The target was the bacterial hydrogenase assembly chaperone HypC/HupF.

Target sequence: MCIAVPMKIVELNYPMAICEAKGVRREVNLMLLDESNVKVGDYVVVHVGTAIEVIREEEAKKIWELYEEIEALLEEG

Starting antibody Fv, with VH and VL each numbered sequentially: VH: QITLKESGPTLVKPTQTLTLTCTVSGFSLTSYDVNWIRQPPGKALEWLGVIHSIGGTIYNAAFMSRLTITKDNSKNQVVLTMNNMDPVDTATYYCARASDKILSLYFAYWGQGTLVTVSS VL: DIQMTQSPSSLSASVGDRVTITCKASQDISGGVAWYQQKPGKAPKLLIYDADNLETGVPDRFSGSGYGTDFTFTISSLQPEDIATYFCQQDFSVFLTFGQGTKLEIK

Predicted structure:
């Protein structure tokens, strides 16, 4: 999907990170975020390999619940 | 049904500019990214770049000085422009779209490809 | 850039044989590997994504495994229509790279 999705930071070497969502890991650029505002365990919204915002875990979970429903519907057929 | 089709010249002279058009059907360019990939004869695929649904671009560093990808959402067209062509740029050029899986950067949908030959 | 090195570069096998192709990444890419089949004159066809997931409509004789740097693609029982070149691709980085391919022939 070509949308912004929440991912958890699992490794950090600012400005680069490895982020994870739904068992998938990706290299993510954190240059748009303040180094002081990011740490391992934080959730970020990722678009095009770049994190654009830090969000709360609760918000990330709600967004993923919605996206999983959409993804399942798109894969049927 | 999802389709992509590349069109443009099949023969280009060294130093000229290549322009290829990818025409898509069955999905909206406002919802999906389109990638360009090429394959020199008998060689590995090379990813050239992507134009995102919201209009941003990312290019392979080896090509970024001479590569531009643009689109017209209403015409379902994505355009590859590559300047200063050289015989080593002879390849089959593909446009491709990723699968519907969230986070996917692998390509479930490919155009048929168009061979571009660069020679005097 | 992340390099993907395939082996072997070519392979000859009999119908019914088990075929194994490997891909090695130049760095840890977790499970970020896809596998493609390409027949002469045709675009690649996606077979496996995220290292071990079968794409819809792909026969289950095809499978993949691996994590980190070493990845394996397997055809459990080779069929005549499986003559093709097979490629791996990493999608861990947005700067996508492909293996050089393995040409598979039937002897």
């Amino acid at each position: 999907m070509c949308i912004a999705v929440p991912m958890k930071i699992v490794e950090l070497n600012y400005p680069m990170a490895i982020c994870e969502a739904k068992g998938v890991r990706r290299e993510v650029n954190l240059m748009l975020l303040d180094e002081s505002n990011v740490k391992v365990g934080d959730y970020v919204v990722v678009h095009v390999g770049t994190a654009i915002e830090v969000i709360r875990e609760e918000e990330a979970k709600k967004i993923w619940e919605l996206y999983e429903e959409i993804e399942a519907l798109l894969e049927e057929g | 049904q999802i389709t992509l089709k590349e069109s443009g010249p099949t023969l280009v002279k060294p130093t000229q500019t290549l322009t290829l058009t990818c025409t898509v059907s069955g999905f909206s360019l406002t919802s999906y990214d389109v990638n360009w990939i090429r394959q020199p004869p008998g060689k590995a695929l090379e990813w050239l770049g992507v134009i995102h649904s919201i209009g941003g671009t990312i290019y392979n560093a080896a090509f970024m000085s001479r590569l531009t990808i643009t689109k017209d959402n209403s015409k379902n067209q994505v355009v590859l422009t590559m300047n200063n062509m050289d015989p080593v740029d002879t390849a089959t050029y593909y446009c491709a779209r990723a699968s519907d899986k969230i986070l996917s950067l692998y390509f479930a949908y490919w155009g048929q490809g168009t061979l571009v030959t660069v020679s005097s | 850039d992340i390099q993907m090195t395939q082996s072997p570069s070519s392979l000859s096998a009999s119908v019914g044989d088990r075929v194994t192709i490997t891909c090695k990444a130049s760095q840890d890419i977790s499970g970020g590997v896809a596998w493609y089949q390409q027949k002469p004159g045709k675009a690649p066809k996606l077979l496996i994504y995220d290292a071990d997931n079968l794409e819809t409509g792909v026969p289950d004789r095809f499978s993949g495994s691996g994590y980190g740097t070493d990845f394996t693609f397997t055809i459990s029982s080779l069929q005549p229509e499986d003559i093709a070149t097979y490629f791996c691709q990493q999608d861990f980085s947005v700067f996508l790279t492909f293996g050089q391919g393995t040409k598979l022939e039937i002897k």

All structures and effects on binding described here were predicted computationally, and none was measured.

## Design 1: VH 102 and 103, VL 92

The first design combined I to W at VH position 102, L to Y at VH position 103 and F to K at VL position 92. It was predicted to bind far more weakly than the starting Fv, which remained the template, the best design so far.

In the template, VH I102 lay against target M1, V5, W64, Y67 and E71, and VH L103 against target V5, M7, V24 and W64. VL F92 covered target I18 and R25 through E27. The variant could not be placed reliably on the target. Bulkier rings may have crowded a largely hydrophobic surface, or lysine may have replaced phenylalanine poorly, but these effects were not separated.

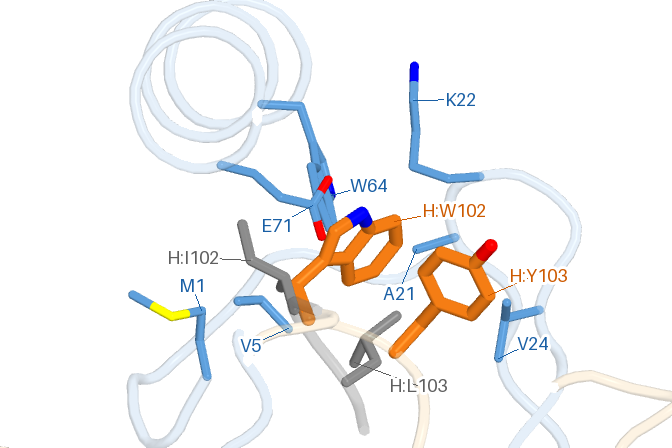
VH I102W and L103Y overlaid on the template's pose, with old side chains in gray, new ones in orange and target residues, including V5, V24, W64 and E71, in blue. Each close-up shows one of several predicted models, with close polar atoms joined by dashes; some don't hold up in repeat predictions, and the text doesn't count them.

## Design 2: VH 58

Changing I to A at VH position 58, in CDR-H2, gave a better predicted binder and a new template. The isoleucine had only grazed target V48, and the alanine made no consistent contact. Elsewhere, VH K101 came to rest against target E71. The benefit may therefore have been indirect, since the contacts at position 58 did not explain it.

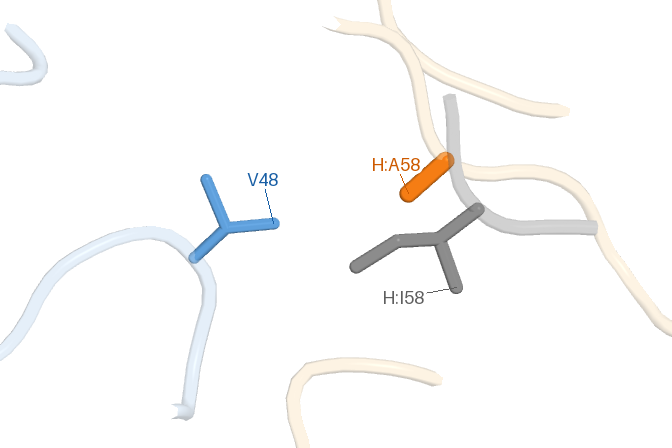
VH I58A beside target V48.

## Design 3: VH 33, 52 and 104

This design changed D to N at position 33, H to D at position 52 and S to G at position 104, all in VH. Predicted binding was about the same, and the template was kept.

VH N33 still touched target C2. VH D52 traded the histidine's contact with target V48 for packing against target C2 and H47 and a hydrogen bond to the latter. VH G104 lost a faint contact with target R26. VH S53 also reached target C2, while VH I54 left target H47 and VH L103 left target M7. Gains and losses may have cancelled.

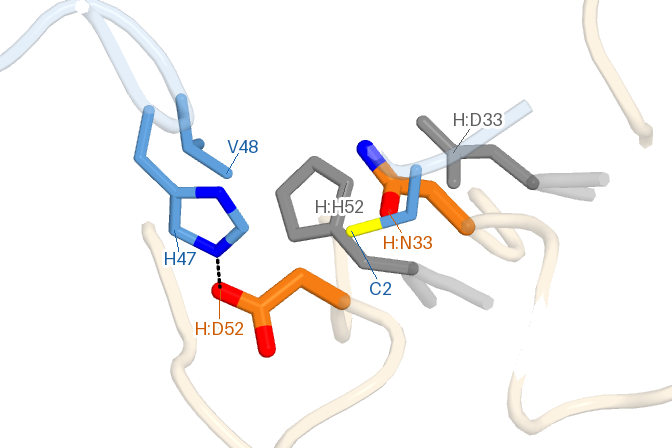
VH H52D and D33N with target C2, H47 and V48.

## Design 4: VH 32, 101 and 102

The next VH substitutions were Y to R at position 32, K to F at position 101 and I to R at position 102. The result was a poorer predicted binder and was set aside.

The Fv shifted on the target. VH R32 hydrogen-bonded to the backbone of target M1, where the tyrosine had packed. VH F101 found target I3, I70 and L74 but gave up the lysine's salt bridge to target E75. VH R102 merely brushed target I3, abandoning the isoleucine's broad contact around target W64 and Y67. A charged side chain plausibly suited that nonpolar surface badly, although it was not tested alone.

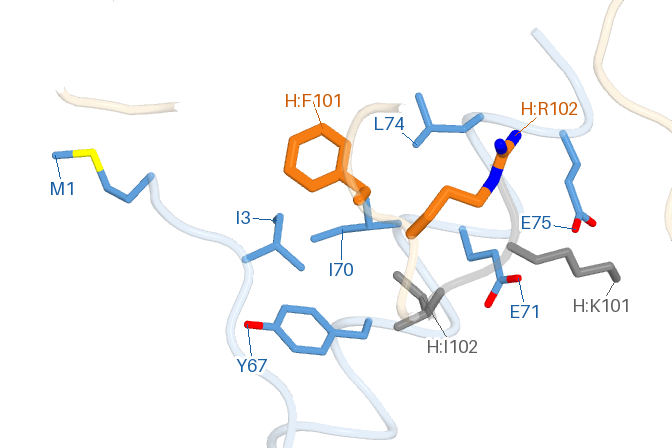
VH I102R and K101F near target I3, Y67, I70, E71, L74 and E75.

## Design 5: VH 103 and 104, VL 92

With L to V at VH position 103, S to I at VH position 104 and F to Y at VL position 92, the Fv was predicted to bind more weakly than the template.

VH V103 retained target V24 and W64 but lost the leucine's reach to target V5, M7 and A21, along with its backbone hydrogen bond to target R26. VH I104, like the serine, made only glancing contact. VL Y92 kept most of the phenylalanine's contacts but not target R25. Valine may have been too short to fill its site, though the accompanying substitutions could also have contributed.

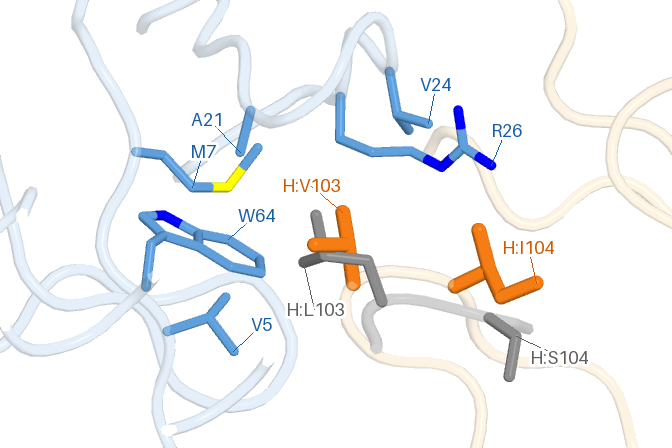
VH L103V and S104I among target V5, M7, A21, V24, R26 and W64.

## Design 6: VL 93

S to G at VL position 93, in CDR-L3, produced a poorer predicted binder. Both residues only skimmed target E27. The backbone of VL V94 gained a hydrogen bond to that glutamate, while VH K101 lost its packing against target E71. These small changes gave no clear explanation, but glycine may have loosened the loop holding VL F92.

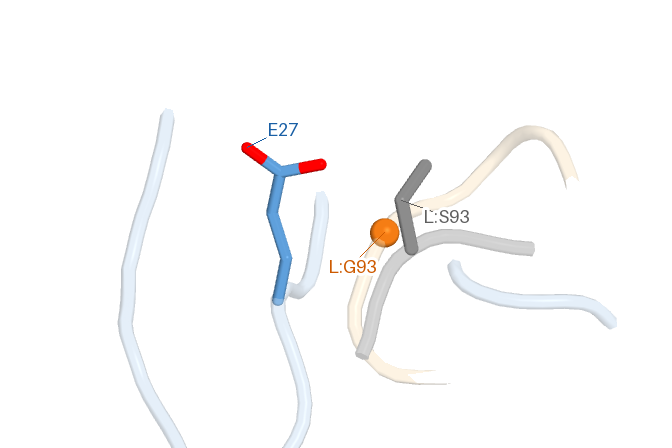
VL S93G next to target E27.

## Design 7: VH 100

After D to K at VH position 100, in CDR-H3, the design was predicted to bind more weakly. The aspartate had rested on target L74, whereas the lysine found no lasting partner. Its neighbours suffered too: VH K101 lost its contact with target E71 and its salt bridge to target E75, and VH I102 lost its backbone hydrogen bond to target E71. Extra positive charge can look attractive beside an acidic helix, but here the substitution apparently disturbed the loop that already engaged it.

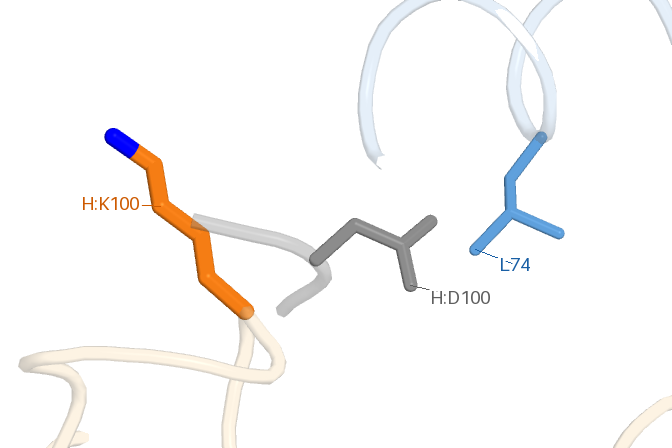
VH D100K beside target L74.

## Design 8: VL 30

The substitution S to T at VL position 30, in CDR-L1, made the Fv a poorer predicted binder. Threonine lay against target R25 just as serine had. The losses came in the other chain, where VH D33 left target C2, and VH K101 and I102 stopped packing against target E71. The local contacts did not reveal why an added methyl group had this effect.

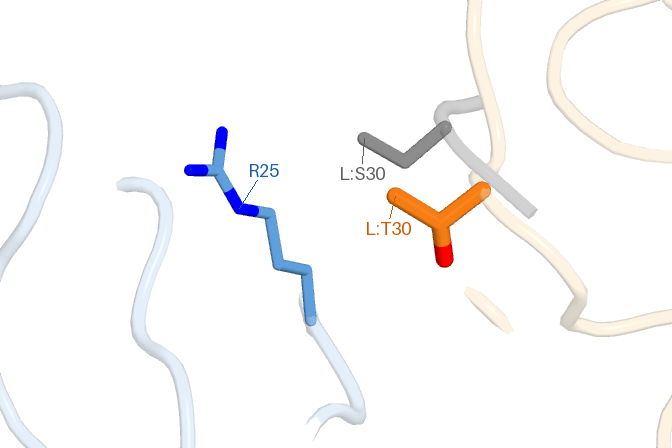
VL S30T with target R25.

## Design 9: VL 92

Here the only substitution was F to E at VL position 92. This design was predicted to bind far more weakly, and no dependable bound arrangement emerged.

In the template, VL F92 packed against target I18, R25, R26 and E27, and its backbone hydrogen-bonded to that of target E27. The nearby arginines might suggest a home for an acid, but their long side chains also offer a surface for packing. The result suggested that this strand needed a broad nonpolar partner at position 92 more than a countercharge.

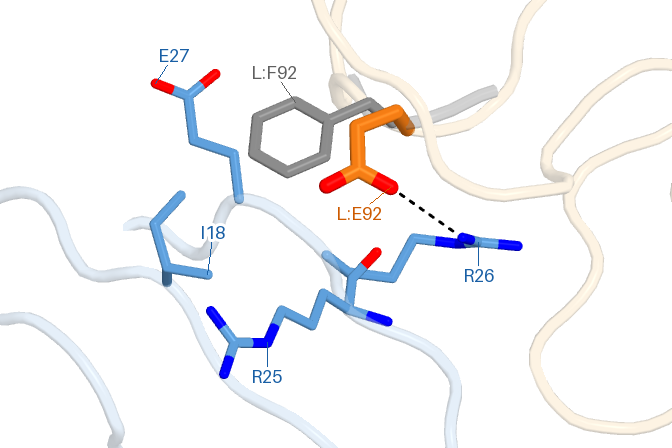
VL F92E with target I18, R25, R26 and E27.

## Design 10: VH 100, VL 30 and 92

F to E at VL position 92 was next joined by S to D at VL position 30 and D to N at VH position 100. The combination was a far poorer predicted binder than the template.

The replaced VL residues had covered the target surface around I18 and R25, and VH D100 had touched target L74. The modelled complex was too uncertain for new contacts to be read. Because VL E92 had been so damaging alone, it could account for the result, leaving little to conclude about the other substitutions.

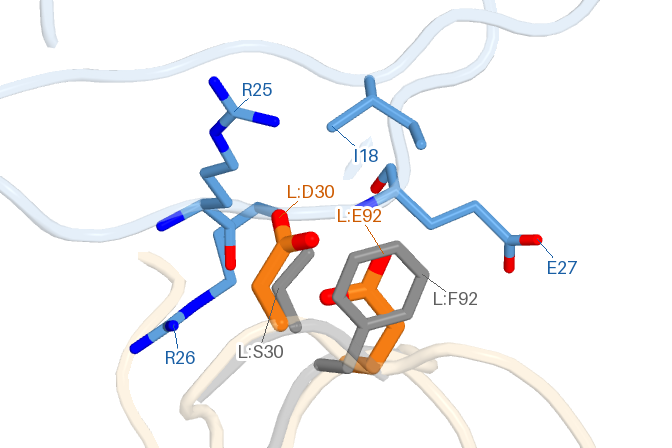
VL F92E and S30D overlaid on the template's pose, with target I18, R25, R26 and E27.

## Design 11: VH 33

On its own, D to N at VH position 33, in CDR-H1, gave a far poorer predicted binder. The aspartate had touched target C2, and the variant had no trustworthy placement. That contact hardly explained so large a drop. The same substitution had been tolerated in design 3 alongside VH D52 and G104, so its effect depended on context. One possibility was that this region needed an acidic residue, which VH D52 had supplied.

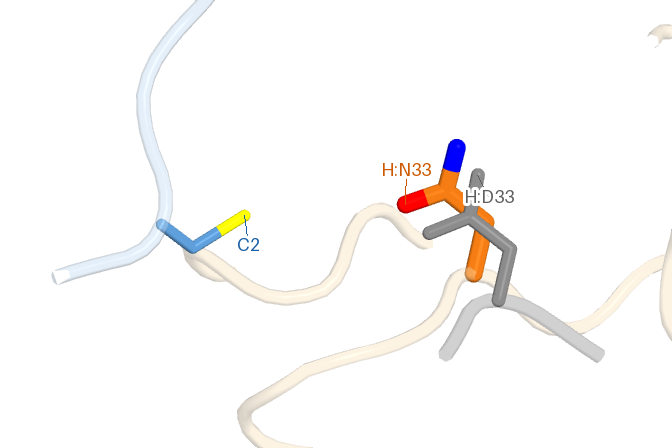
VH D33N beside target C2.

## Design 12: VL 30

With S to Y at VL position 30, the Fv was predicted to bind more tightly and became the template, carrying VH A58 with it.

Serine had contacted only target R25. Tyrosine kept that contact, extended to target I18 and hydrogen-bonded to target E11, although VH K101 slipped off target E71. A long aromatic side chain with a terminal hydroxyl seemed able to use a surface that neither serine nor threonine could reach.

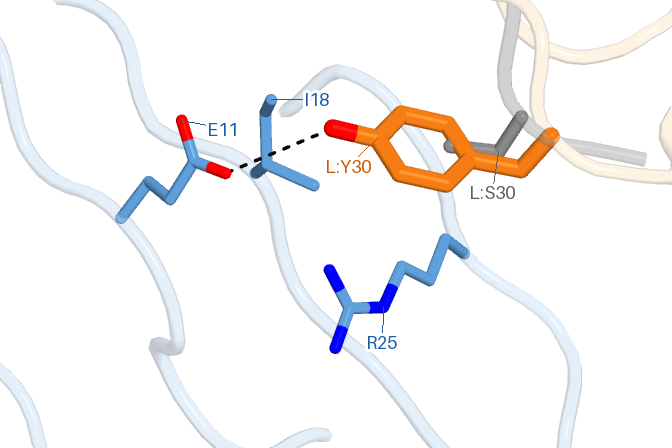
VL S30Y with target E11, I18 and R25.

## Design 13: VH 52

H to D at VH position 52, in CDR-H2, yielded a better predicted binder, which was adopted as the template.

Like the histidine, the aspartate lay against target H47 and V48, but it added a hydrogen bond to target H47. A carboxylate is a good acceptor for a histidine NH, which may explain the gain. Elsewhere, VH I102 picked up target I3 and VL V94 lost target V48. No net benefit had appeared in design 3, where this substitution came with others on an earlier template.

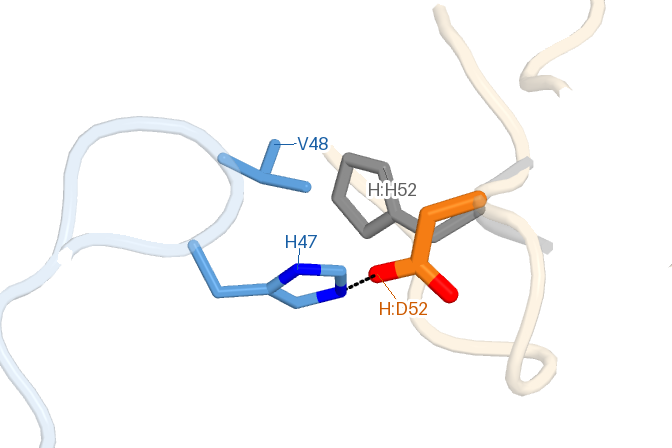
VH H52D with target H47 and V48.

## Design 14: VH 33

D to Y at VH position 33 left predicted binding essentially unchanged, so the template stayed. The tyrosine preserved the contact with target C2, added target V48 and hydrogen-bonded to target H47. VL V94 regained target V48, while VH L103 lost target M7. With VH D52 present, the acid at position 33 appeared dispensable, but the added contacts brought no clear advantage.

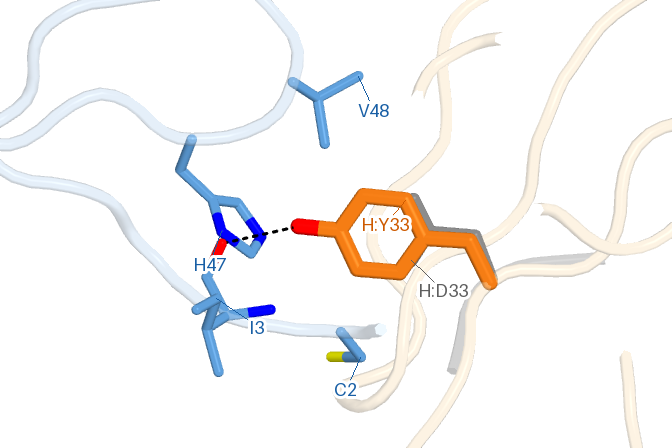
VH D33Y near target C2, I3, H47 and V48.

## Design 15: VH 33, 98 and 104

This design combined D to Y at position 33, A to W at position 98 and S to D at position 104, all in VH. It was predicted to bind more tightly and became the template.

VH Y33 exchanged the aspartate's contact with target C2 for packing against target H47 and V48. It also hydrogen-bonded to target H47, which VH D52 ceased to do. VH W98 and D104 made only marginal contact with target M1, much like their predecessors. VH L103 gained target K22 and VL V94 gained target V48, while VH I102 left target M1. Since VH Y33 alone had been neutral, one or both CDR-H3 substitutions probably mattered, perhaps by shaping the loop.

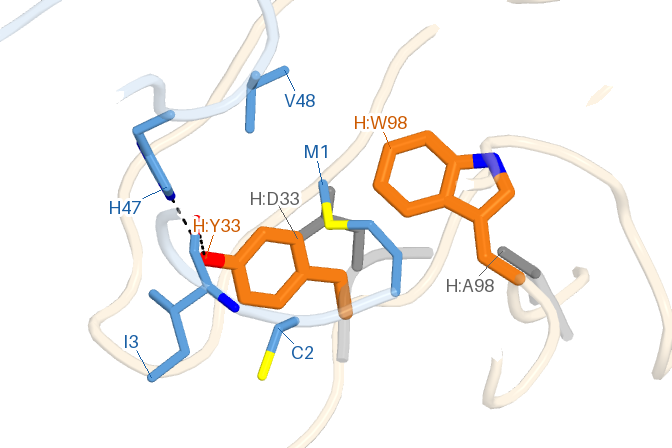
VH D33Y and A98W with target M1, C2, I3, H47 and V48.

## Design 16: VH 101

A design with K to R at VH position 101 was predicted to bind about as tightly as the template and was not carried forward. The lysine's salt bridge to target E75 disappeared, and the arginine only brushed target M1 and E71. That particular ion pair thus seemed inessential, at least while a positive charge remained near the acidic helix.

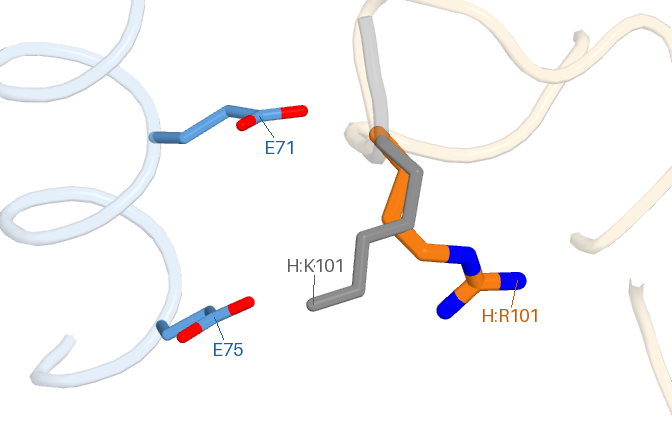
VH K101R near target E71 and E75.

## Design 17: VH 33

Changing Y to V at VH position 33 gave a poorer predicted binder. Valine touched target C2 but lacked the tyrosine's packing against target H47 and V48 and its hydrogen bond. VH D52 resumed its bond to target H47 and its contact with target V48, and VH S53 bonded to the backbone of target C2. These adjustments apparently could not make up for a small side chain with no polar group.

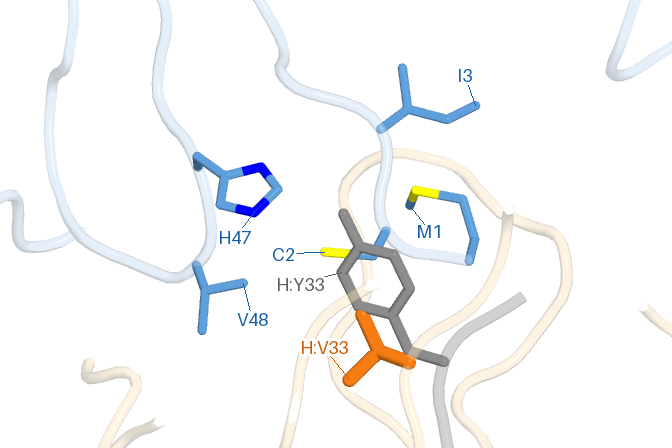
VH Y33V with target M1, C2, I3, H47 and V48.

## The resulting Fv

Design 15 was the best overall, a far better predicted binder than the starting Fv, with a confidently modelled interface. It carried the new residues Y33, D52, A58, W98 and D104 in VH, and Y30 in VL.

Final sequences: VH: QITLKESGPTLVKPTQTLTLTCTVSGFSLTSYYVNWIRQPPGKALEWLGVIDSIGGTAYNAAFMSRLTITKDNSKNQVVLTMNNMDPVDTATYYCARWSDKILDLYFAYWGQGTLVTVSS VL: DIQMTQSPSSLSASVGDRVTITCKASQDIYGGVAWYQQKPGKAPKLLIYDADNLETGVPDRFSGSGYGTDFTFTISSLQPEDIATYFCQQDFSVFLTFGQGTKLEIK

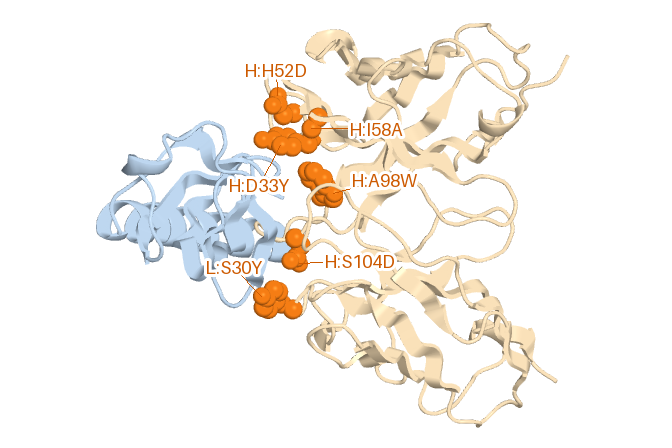
The whole final complex, with the target in pale blue, the binder in pale orange and side chains that differ from the start as orange spheres.

## What the predictions favored

The predictions favored keeping the aliphatic pair VH I102 and L103 against the target surface formed by V5, V24, W64 and Y67. Designs with bulkier, shorter or charged residues there all fared worse, though each carried several substitutions. Beside this pair, aspartate was preferred to lysine at VH 100, while VH 101 accepted lysine or arginine.

Around target I18 and R25 through E27, the predictions favored aromatic rings at VL 30 and 92, supported by a salt bridge from VL D91 to target R26 and a hydrogen bond from VL S93 to target E27. At target H47 and V48, they favored side chains able both to pack and to hydrogen-bond, namely VH Y33 and D52. VH A58, and VH W98 and D104 in combination with Y33, were preferred despite little direct contact.

The clearest choices to avoid were glutamate at VL 92 and asparagine alone at VH 33. The predictions also disfavored valine at VH 33, threonine at VL 30 and glycine at VL 93.